Designing a minibinder for a DUF6457 domain

Covering a greasy protein surface is favorable, but stripping water from the polar groups around it costs energy unless they find new partners. The site on this target, a DUF6457 domain-containing protein from Actinomycetes, poses both problems, mixing aliphatic and aromatic side chains with polar and charged ones. Nothing here is measured in a lab: every structure and every outcome is a computed prediction.

Target sequence: MSTYPPGLDRWADELAPALGLSQADVPTEVLLDVTRDVAHAVLRPAGPITTYLIGLAVANGMSVEDAAARVHELVKAKEAG

Starting binder: SADKRLAKKLAKALLFAIKVDIKALVAKVAEDEKKGPSEELEEIKKDVKDFIKFALGIAAKVLTGKKSAKQVKKLVKQYLKYSMKLHDKAWKND

Folding the sequences together gives this model.
Amino acid sequence: MSTYPPGLDRWADELAPALGLSQADVPTEVLLDVTRDVAHAVLRPAGPITTYLIGLAVANGMSVEDAAARVHELVKAKEAG
Amino acid sequence: SADKRLAKKLAKALLFAIKVDIKALVAKVAEDEKKGPSEELEEIKKDVKDFIKFALGIAAKVLTGKKSAKQVKKLVKQYLKYSMKLHDKAWKND
């Protein structure tokens, strides 16, 4: 059946657009392989994935402060929902 | 080329993540040391030391030689696998 924790995969899919990243910028295969090895609670192991995606946004010209604010807003939106 | 641009972007993101993740783990150990000694803490400190050596090795590979996007993705995979496992362990009791 499913081989991935859906919350982790979904978080990457939601976070990437929120940071202005396209599908080409997101190493989905790499993230999926890592997810399968760690197959657990999404948020605790999501830290390194989040820092990597922030790094991608920064590499694309976003400030660290703007990237962090966007992550914070997305987290708040998910908690409110 | 598109491959070179992507490889550079992935490498920059990896170096950023290495720097941030090391800082986060060192800060976590420092916080836990305030709670007093334990065998669990000493194990985590050893694991963090080993992780730092590994992460700096990954950084060195990224900074030396030209790499394709596929090669950088492989380094990202190796790094994230180790980093996620250690973060899960280090924050297990939080």
């Amino acid at each position: 059946m499913s081989t991935y924790p859906p919350g982790l995969d979904r978080w990457a899919d939601e976070l990437a657009p929120a940071l202005g990243l396209s599908q080409a910028d997101v190493p989905t295969e790499v993230l999926l392989d890592v997810t399968r090895d760690v197959a657990h609670a999404v948020l605790r192991p999501a830290g390194p994935i989040t820092t990597y995606l922030i790094g991608l946004a920064v590499a694309n010209g976003m400030s660290v402060e703007d990237a962090a604010a966007r992550v914070h807003e997305l987290v708040k939106a998910k908690e409110a929902g | 080329s598109a491959d070179k641009r992507l490889a550079k972007k992935l490498a920059k993101a990896l170096l950023f993540a290495i720097k941030v993740d090391i800082k986060a783990l060192v800060a976590k150990v420092a916080e836990d040391e305030k709670k007093g000694p334990s065998e669990e803490l000493e194990e985590i400190k050893k694991d963090v030391k080993d992780f730092i050596k590994f992460a700096l090795g990954i950084a060195a590979k990224v900074l030396t030689g030209k790499k394709s996007a596929k090669q950088v993705k492989k380094l990202v995979k190796q790094y994230l696998k180790y980093s996620m496992k250690l973060h899960d362990k280090a924050w297990k009791n939080d």

The starting binder meets the target with its first and third helices. Each design modifies the running best and is compared with it. Substitutions always refer to the binder.

The first design makes L80->Y and W91->V in helix 3. L80 rests on target V34 and P48, while W91 lies against target R44 and forms a backbone hydrogen bond with it. Predicted binding is sharply reduced, and no reliable pose emerges. Tyrosine may crowd its site, or valine may cover too little. The start remains the running best.

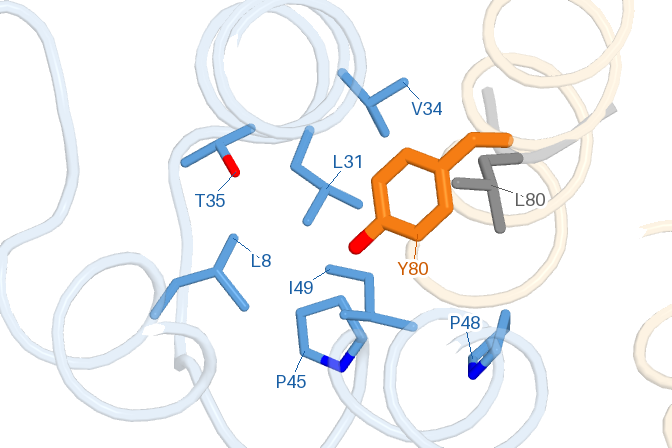
L80->Y near target V34 and P48, with old side chains gray, new ones orange and target residues blue. Here and below, any dashes link polar atoms that lie close in one sampled model; the text counts only contacts that most of the models share.

Next come L14->I, K19->L and K23->L in helix 1. L14 grazes target Y52, and neither lysine has a steady partner. Predicted binding is greatly improved, and all three enter the running best. The pose shifts: I14 packs against target Y52, L19 against target L15, A16, L21 and V26, and L23 against target L8, W11 and A12. The leucines probably extend the helix's nonpolar face over surface that charged lysines suit poorly, though no substitution is tested alone.

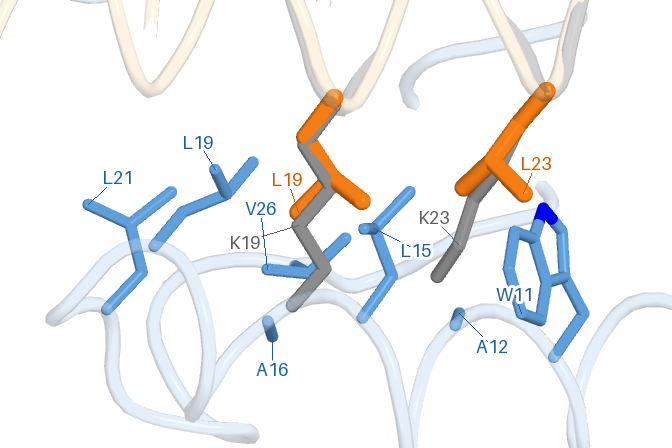
K19->L and K23->L beside target W11, A12, L15, A16, L21 and V26.

F16->N and D21->N follow, also in helix 1. F16 sits among target L31, I54, G55 and V64, and D21 touches target P48 and hydrogen-bonds to target T51. The pair is predicted to be very harmful. N21 keeps both contacts, but N16 only brushes the target, suggesting that a small amide cannot replace the ring in this greasy hollow.

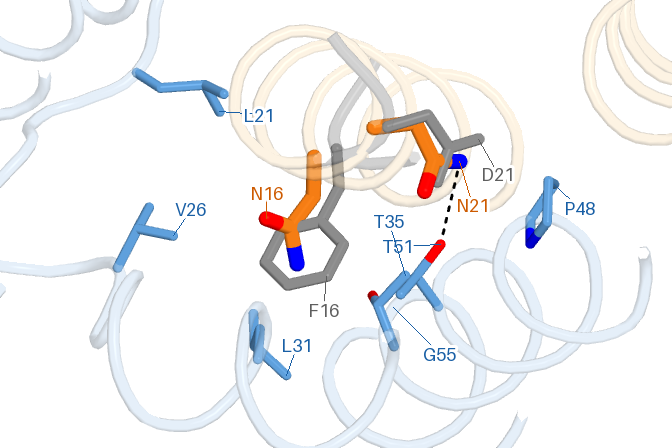
F16->N and D21->N with target L31, G55, P48 and T51.

Another design combines D21->F, A24->R and H87->N. D21 holds target T51, A24 touches target T35, and H87 in helix 3 lies on target P48. Predicted binding drops steeply. R24 reaches target L32 and N87 bonds to the backbone of target R44, but F21 loses the T51 hydrogen bond and binder W91 leaves target T35 and A39. These losses may outweigh the gains.

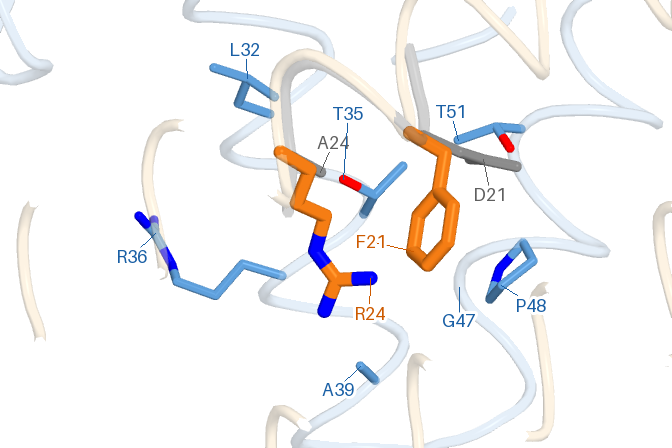
A24->R and D21->F near target L32, T35, P48 and T51.

D21->E, L23->R and L80->P alter residues that touch, respectively, target P48 and T51, the target patch around W11, and target P48 and Y52. Predicted binding is greatly reduced, with no dependable pose. Arginine brings charge to a nonpolar patch, and proline probably disrupts helix 3.

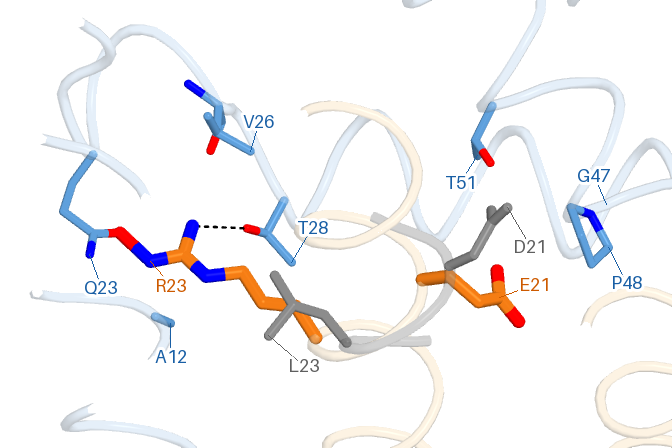
L23->R and D21->E near target A12, T28, P48 and T51.

L10->Q changes a helix 1 residue that skims target Y52 and L56, and L63->M a helix 2 residue resting on target L19. Predicted binding is essentially unchanged, so the running best stays. Q10 still skims Y52 and M63 keeps the same partner, suggesting tolerant positions at the rim.

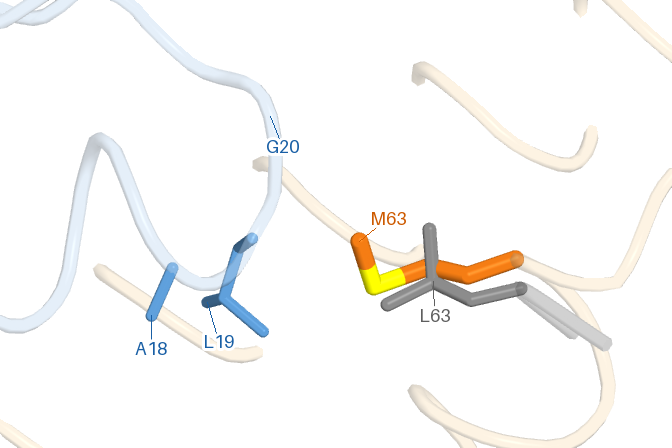
L63->M beside target A18, L19 and G20.

The next design pairs D21->N, at target P48 and T51, with A30->P, at a loop residue touching target P5. Predicted binding is improved, and both are carried forward. N21 keeps the packing and hydrogen bond, while P30 has no steady partner, so the contacts do not explain the gain. A neutral amide may be cheaper to bury than a carboxylate, or proline may stiffen the loop. The result also points to F16->N as the likelier liability in the earlier asparagine pair.

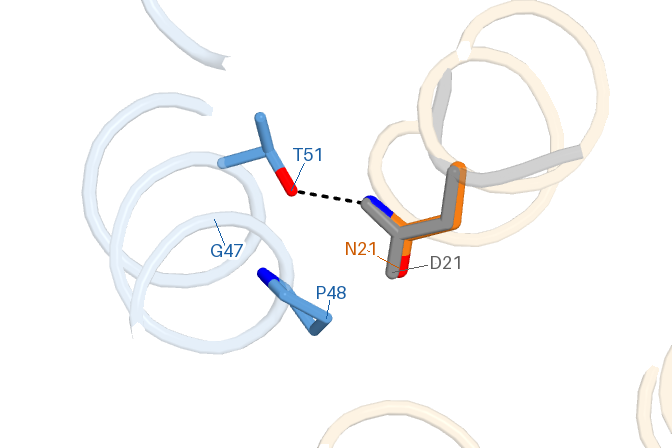
D21->N beside target G47, P48 and T51.

A13->K, F16->A and L23->F all fall in helix 1. A13 fits against target Y52, G55 and L56, F16 fills the neighboring hollow, and L23 covers target L8, W11 and A12. The set is predicted to be severely harmful and yields no trustworthy pose. Lysine probably lacks room, while alanine would leave the hollow largely empty.

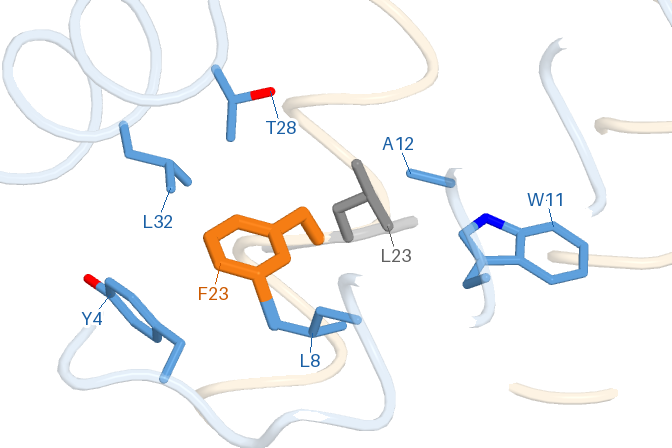
L23->F among target L8, W11, A12 and T28.

V20->L and N21->Q each add one carbon. V20 touches target L31 and T51, and N21 bonds to that same threonine. Predicted binding falls far, and the complex has no settled arrangement. The fit around target T51 may be too close for longer side chains.

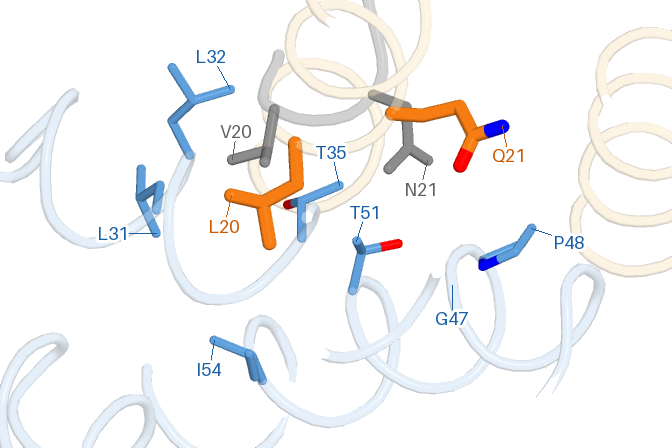
V20->L and N21->Q near target L31, P48 and T51.

A27->V changes a helix 1 contact with target Y4, and D94->F replaces the terminal residue, which hydrogen-bonds to target H40. Predicted binding is much reduced. V27 adds target P5 and L8, and F94 spreads over target R36, A39 and H40, but the hydrogen bond is gone and binder V26 leaves target L8. The added nonpolar contact apparently does not compensate.

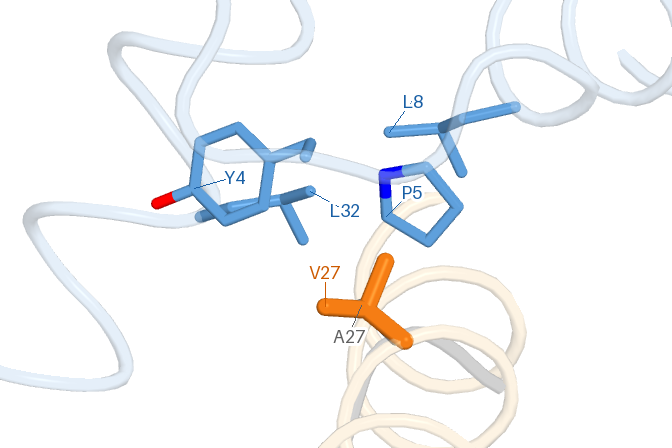
A27->V beside target Y4, P5, L8 and L32.

With A17->L and N21->Y, the residues replaced touch target Y52 and target P48 and T51, respectively. The predicted harm is large, and no credible pose remains. Either larger side chain could hold helix 1 away from the target.

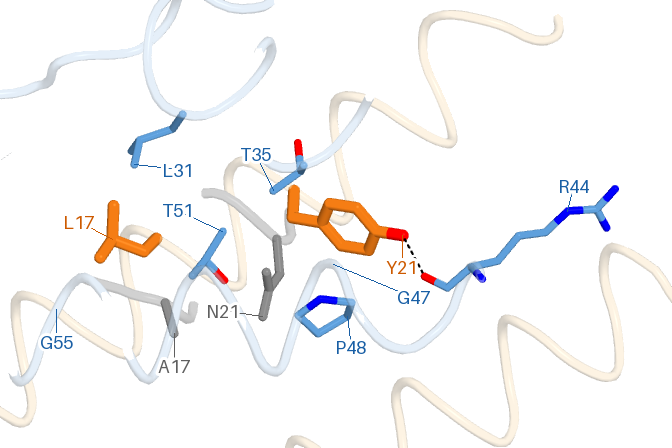
N21->Y and A17->L near target P48, T51 and G55.

A17->F comes with D88->Q and W91->D in helix 3. A17 touches target Y52, D88 forms a salt bridge with target R44, and W91 covers target T35, A39 and R44. Predicted binding is heavily reduced, leaving the pose uncertain. Crowding at 17, the missing charge at 88 and the missing ring at 91 are all plausible causes.

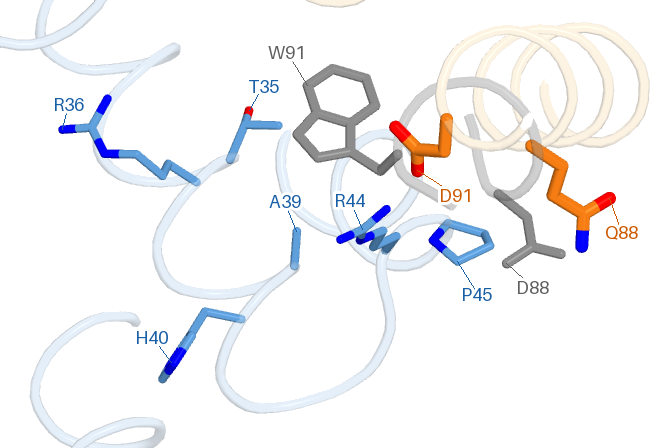
W91->D and D88->Q near target T35, A39, R44 and P45.

L23->Y and K92->R change the contact with target L8, W11 and A12 and a tail contact with target R44. Together they are predicted to be strongly harmful. R92 keeps its partner. Y23 hydrogen-bonds to the backbone of target L8 and A12 but leaves W11, and binder L19 loses target L21. Leucine's nonpolar fit may matter more than the new bonds.

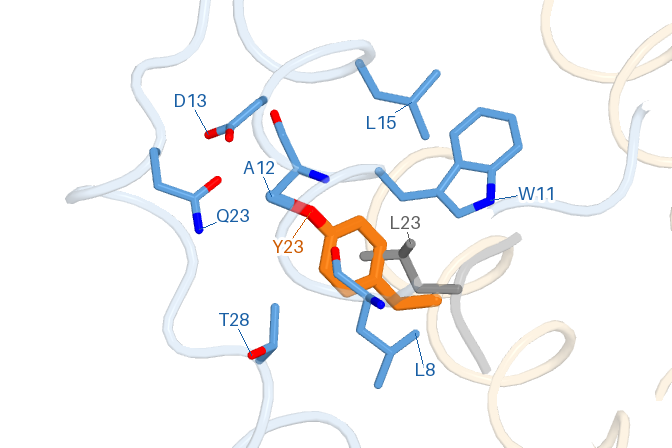
L23->Y among target L8, W11, A12 and T28.

A13->G, F16->M and N21->A affect the helix 1 contacts around target G55, I54 and T51. Predicted binding declines sharply, with no reliable placement. Glycine may loosen the helix, methionine lacks the ring's shape, and alanine has no side-chain hydrogen bond to offer.

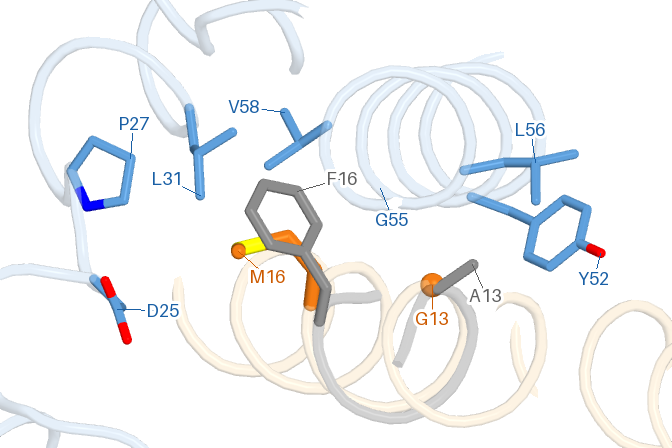
F16->M and A13->G near target L31, Y52, G55 and L56.

A13->D and A17->L replace two alanines facing target Y52, while D94->T alters the partner of target H40. Predicted binding is again far weaker, and the pose is unresolved. Aspartate would press a charge against nonpolar surface, and leucine may be too bulky.

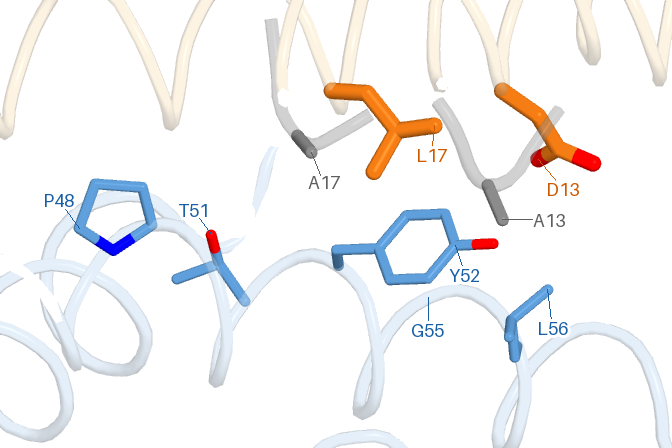
A17->L and A13->D beside target T51, Y52, G55 and L56.

K9->R, L19->Q and M84->L are tried together. K9 hydrogen-bonds to target N60, L19 nestles by target L15 and L21, and M84 in helix 3 covers target P45, P48 and I49. The design is predicted to be very harmful and has no dependable pose. A polar glutamine among leucines is one plausible cause, but the other substitutions could contribute.

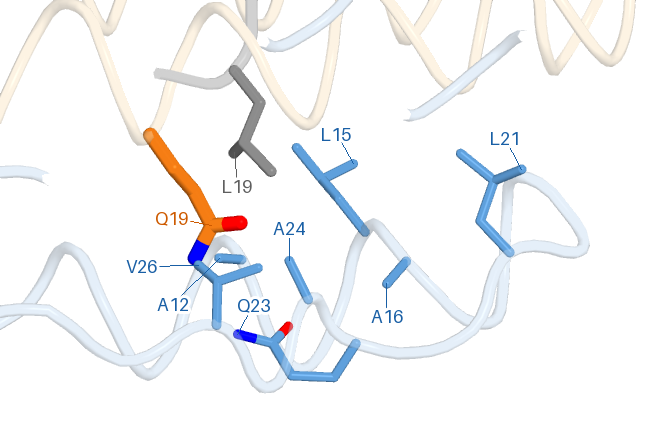
L19->Q among target L15, A16, L21 and V26.

L23->M and M84->Y change the residues on target W11 and on the target P45, P48 and I49 cluster. Predicted binding is markedly reduced. M23 trades W11 for target T28, Y84 keeps only P45, and binder N21 loses its hydrogen bond. Poorer fit at either site may unsettle the interface between them.

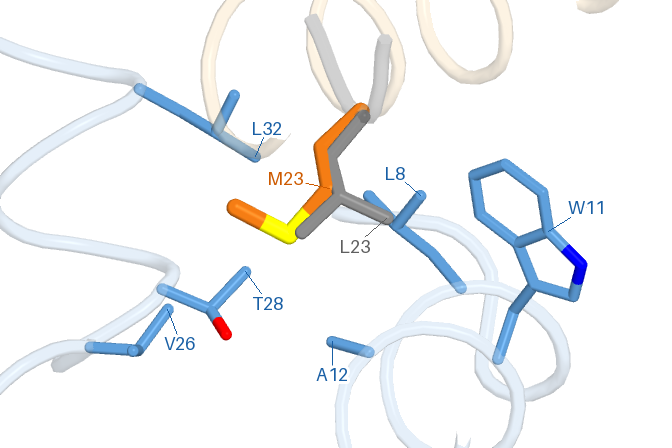
L23->M near target L8, W11, A12 and T28.

L19->Y, A59->M and W91->S span all three helices. L19 sits by target L15 and L21, A59 grazes target L19, and W91 covers target T35, A39 and R44. Predicted binding suffers a large loss. Y19 adds packing and a hydrogen bond to target T28, and M59 settles on target L19. However, S91 keeps only R44, and binder N21 leaves target P48 and T51, so local gains seem to come at the expense of contacts elsewhere.

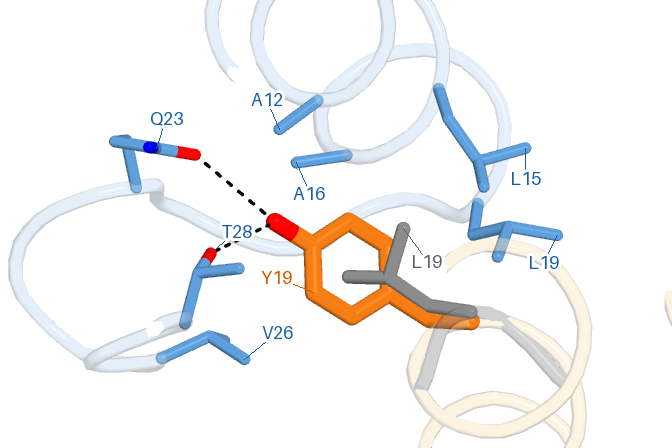
L19->Y among target L15, A16, V26 and T28.

The best design overall carries L14->I, K19->L, D21->N, K23->L and A30->P. It has a confidently modelled interface and is predicted to bind far better than the start.

Final binder: SADKRLAKKLAKAILFAILVNILALVAKVPEDEKKGPSEELEEIKKDVKDFIKFALGIAAKVLTGKKSAKQVKKLVKQYLKYSMKLHDKAWKND

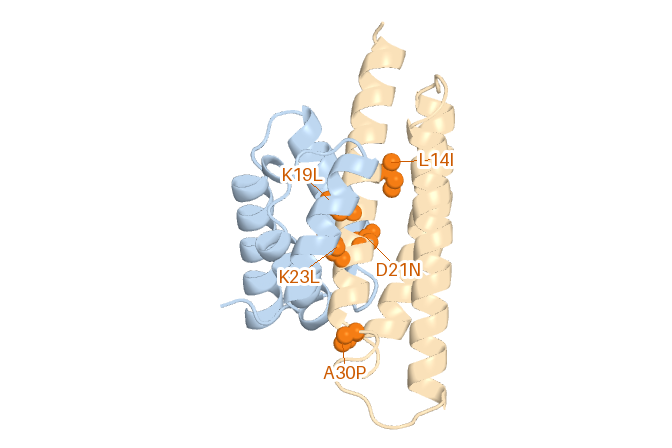
The final complex, with the target pale blue, the binder pale orange and the changed side chains as orange spheres.

Because substitutions come in groups, the preferences at individual positions are inferences. The predictions favor a long nonpolar face on binder helix 1: phenylalanine at 16 against target L31, I54 and V64, leucine at 19 against target L15 and L21, and leucine at 23 against target L8 and W11. They favor alanines at binder 13 and 17 beside target Y52, with valine at 20 and a compact hydrogen-bonding residue at 21, preferably asparagine, at target T51.

On helix 3 and the tail, they favor binder L80 and M84 over target P48, W91 across target T35, A39 and R44, and aspartates at 88 and 94 for target R44 and H40. Binder positions 10 and 63 appear more forgiving. The changes to avoid are polar or charged groups in the nonpolar patches, extra bulk at the close-fitting positions, proline within a contacting helix, and new contacts that displace established ones.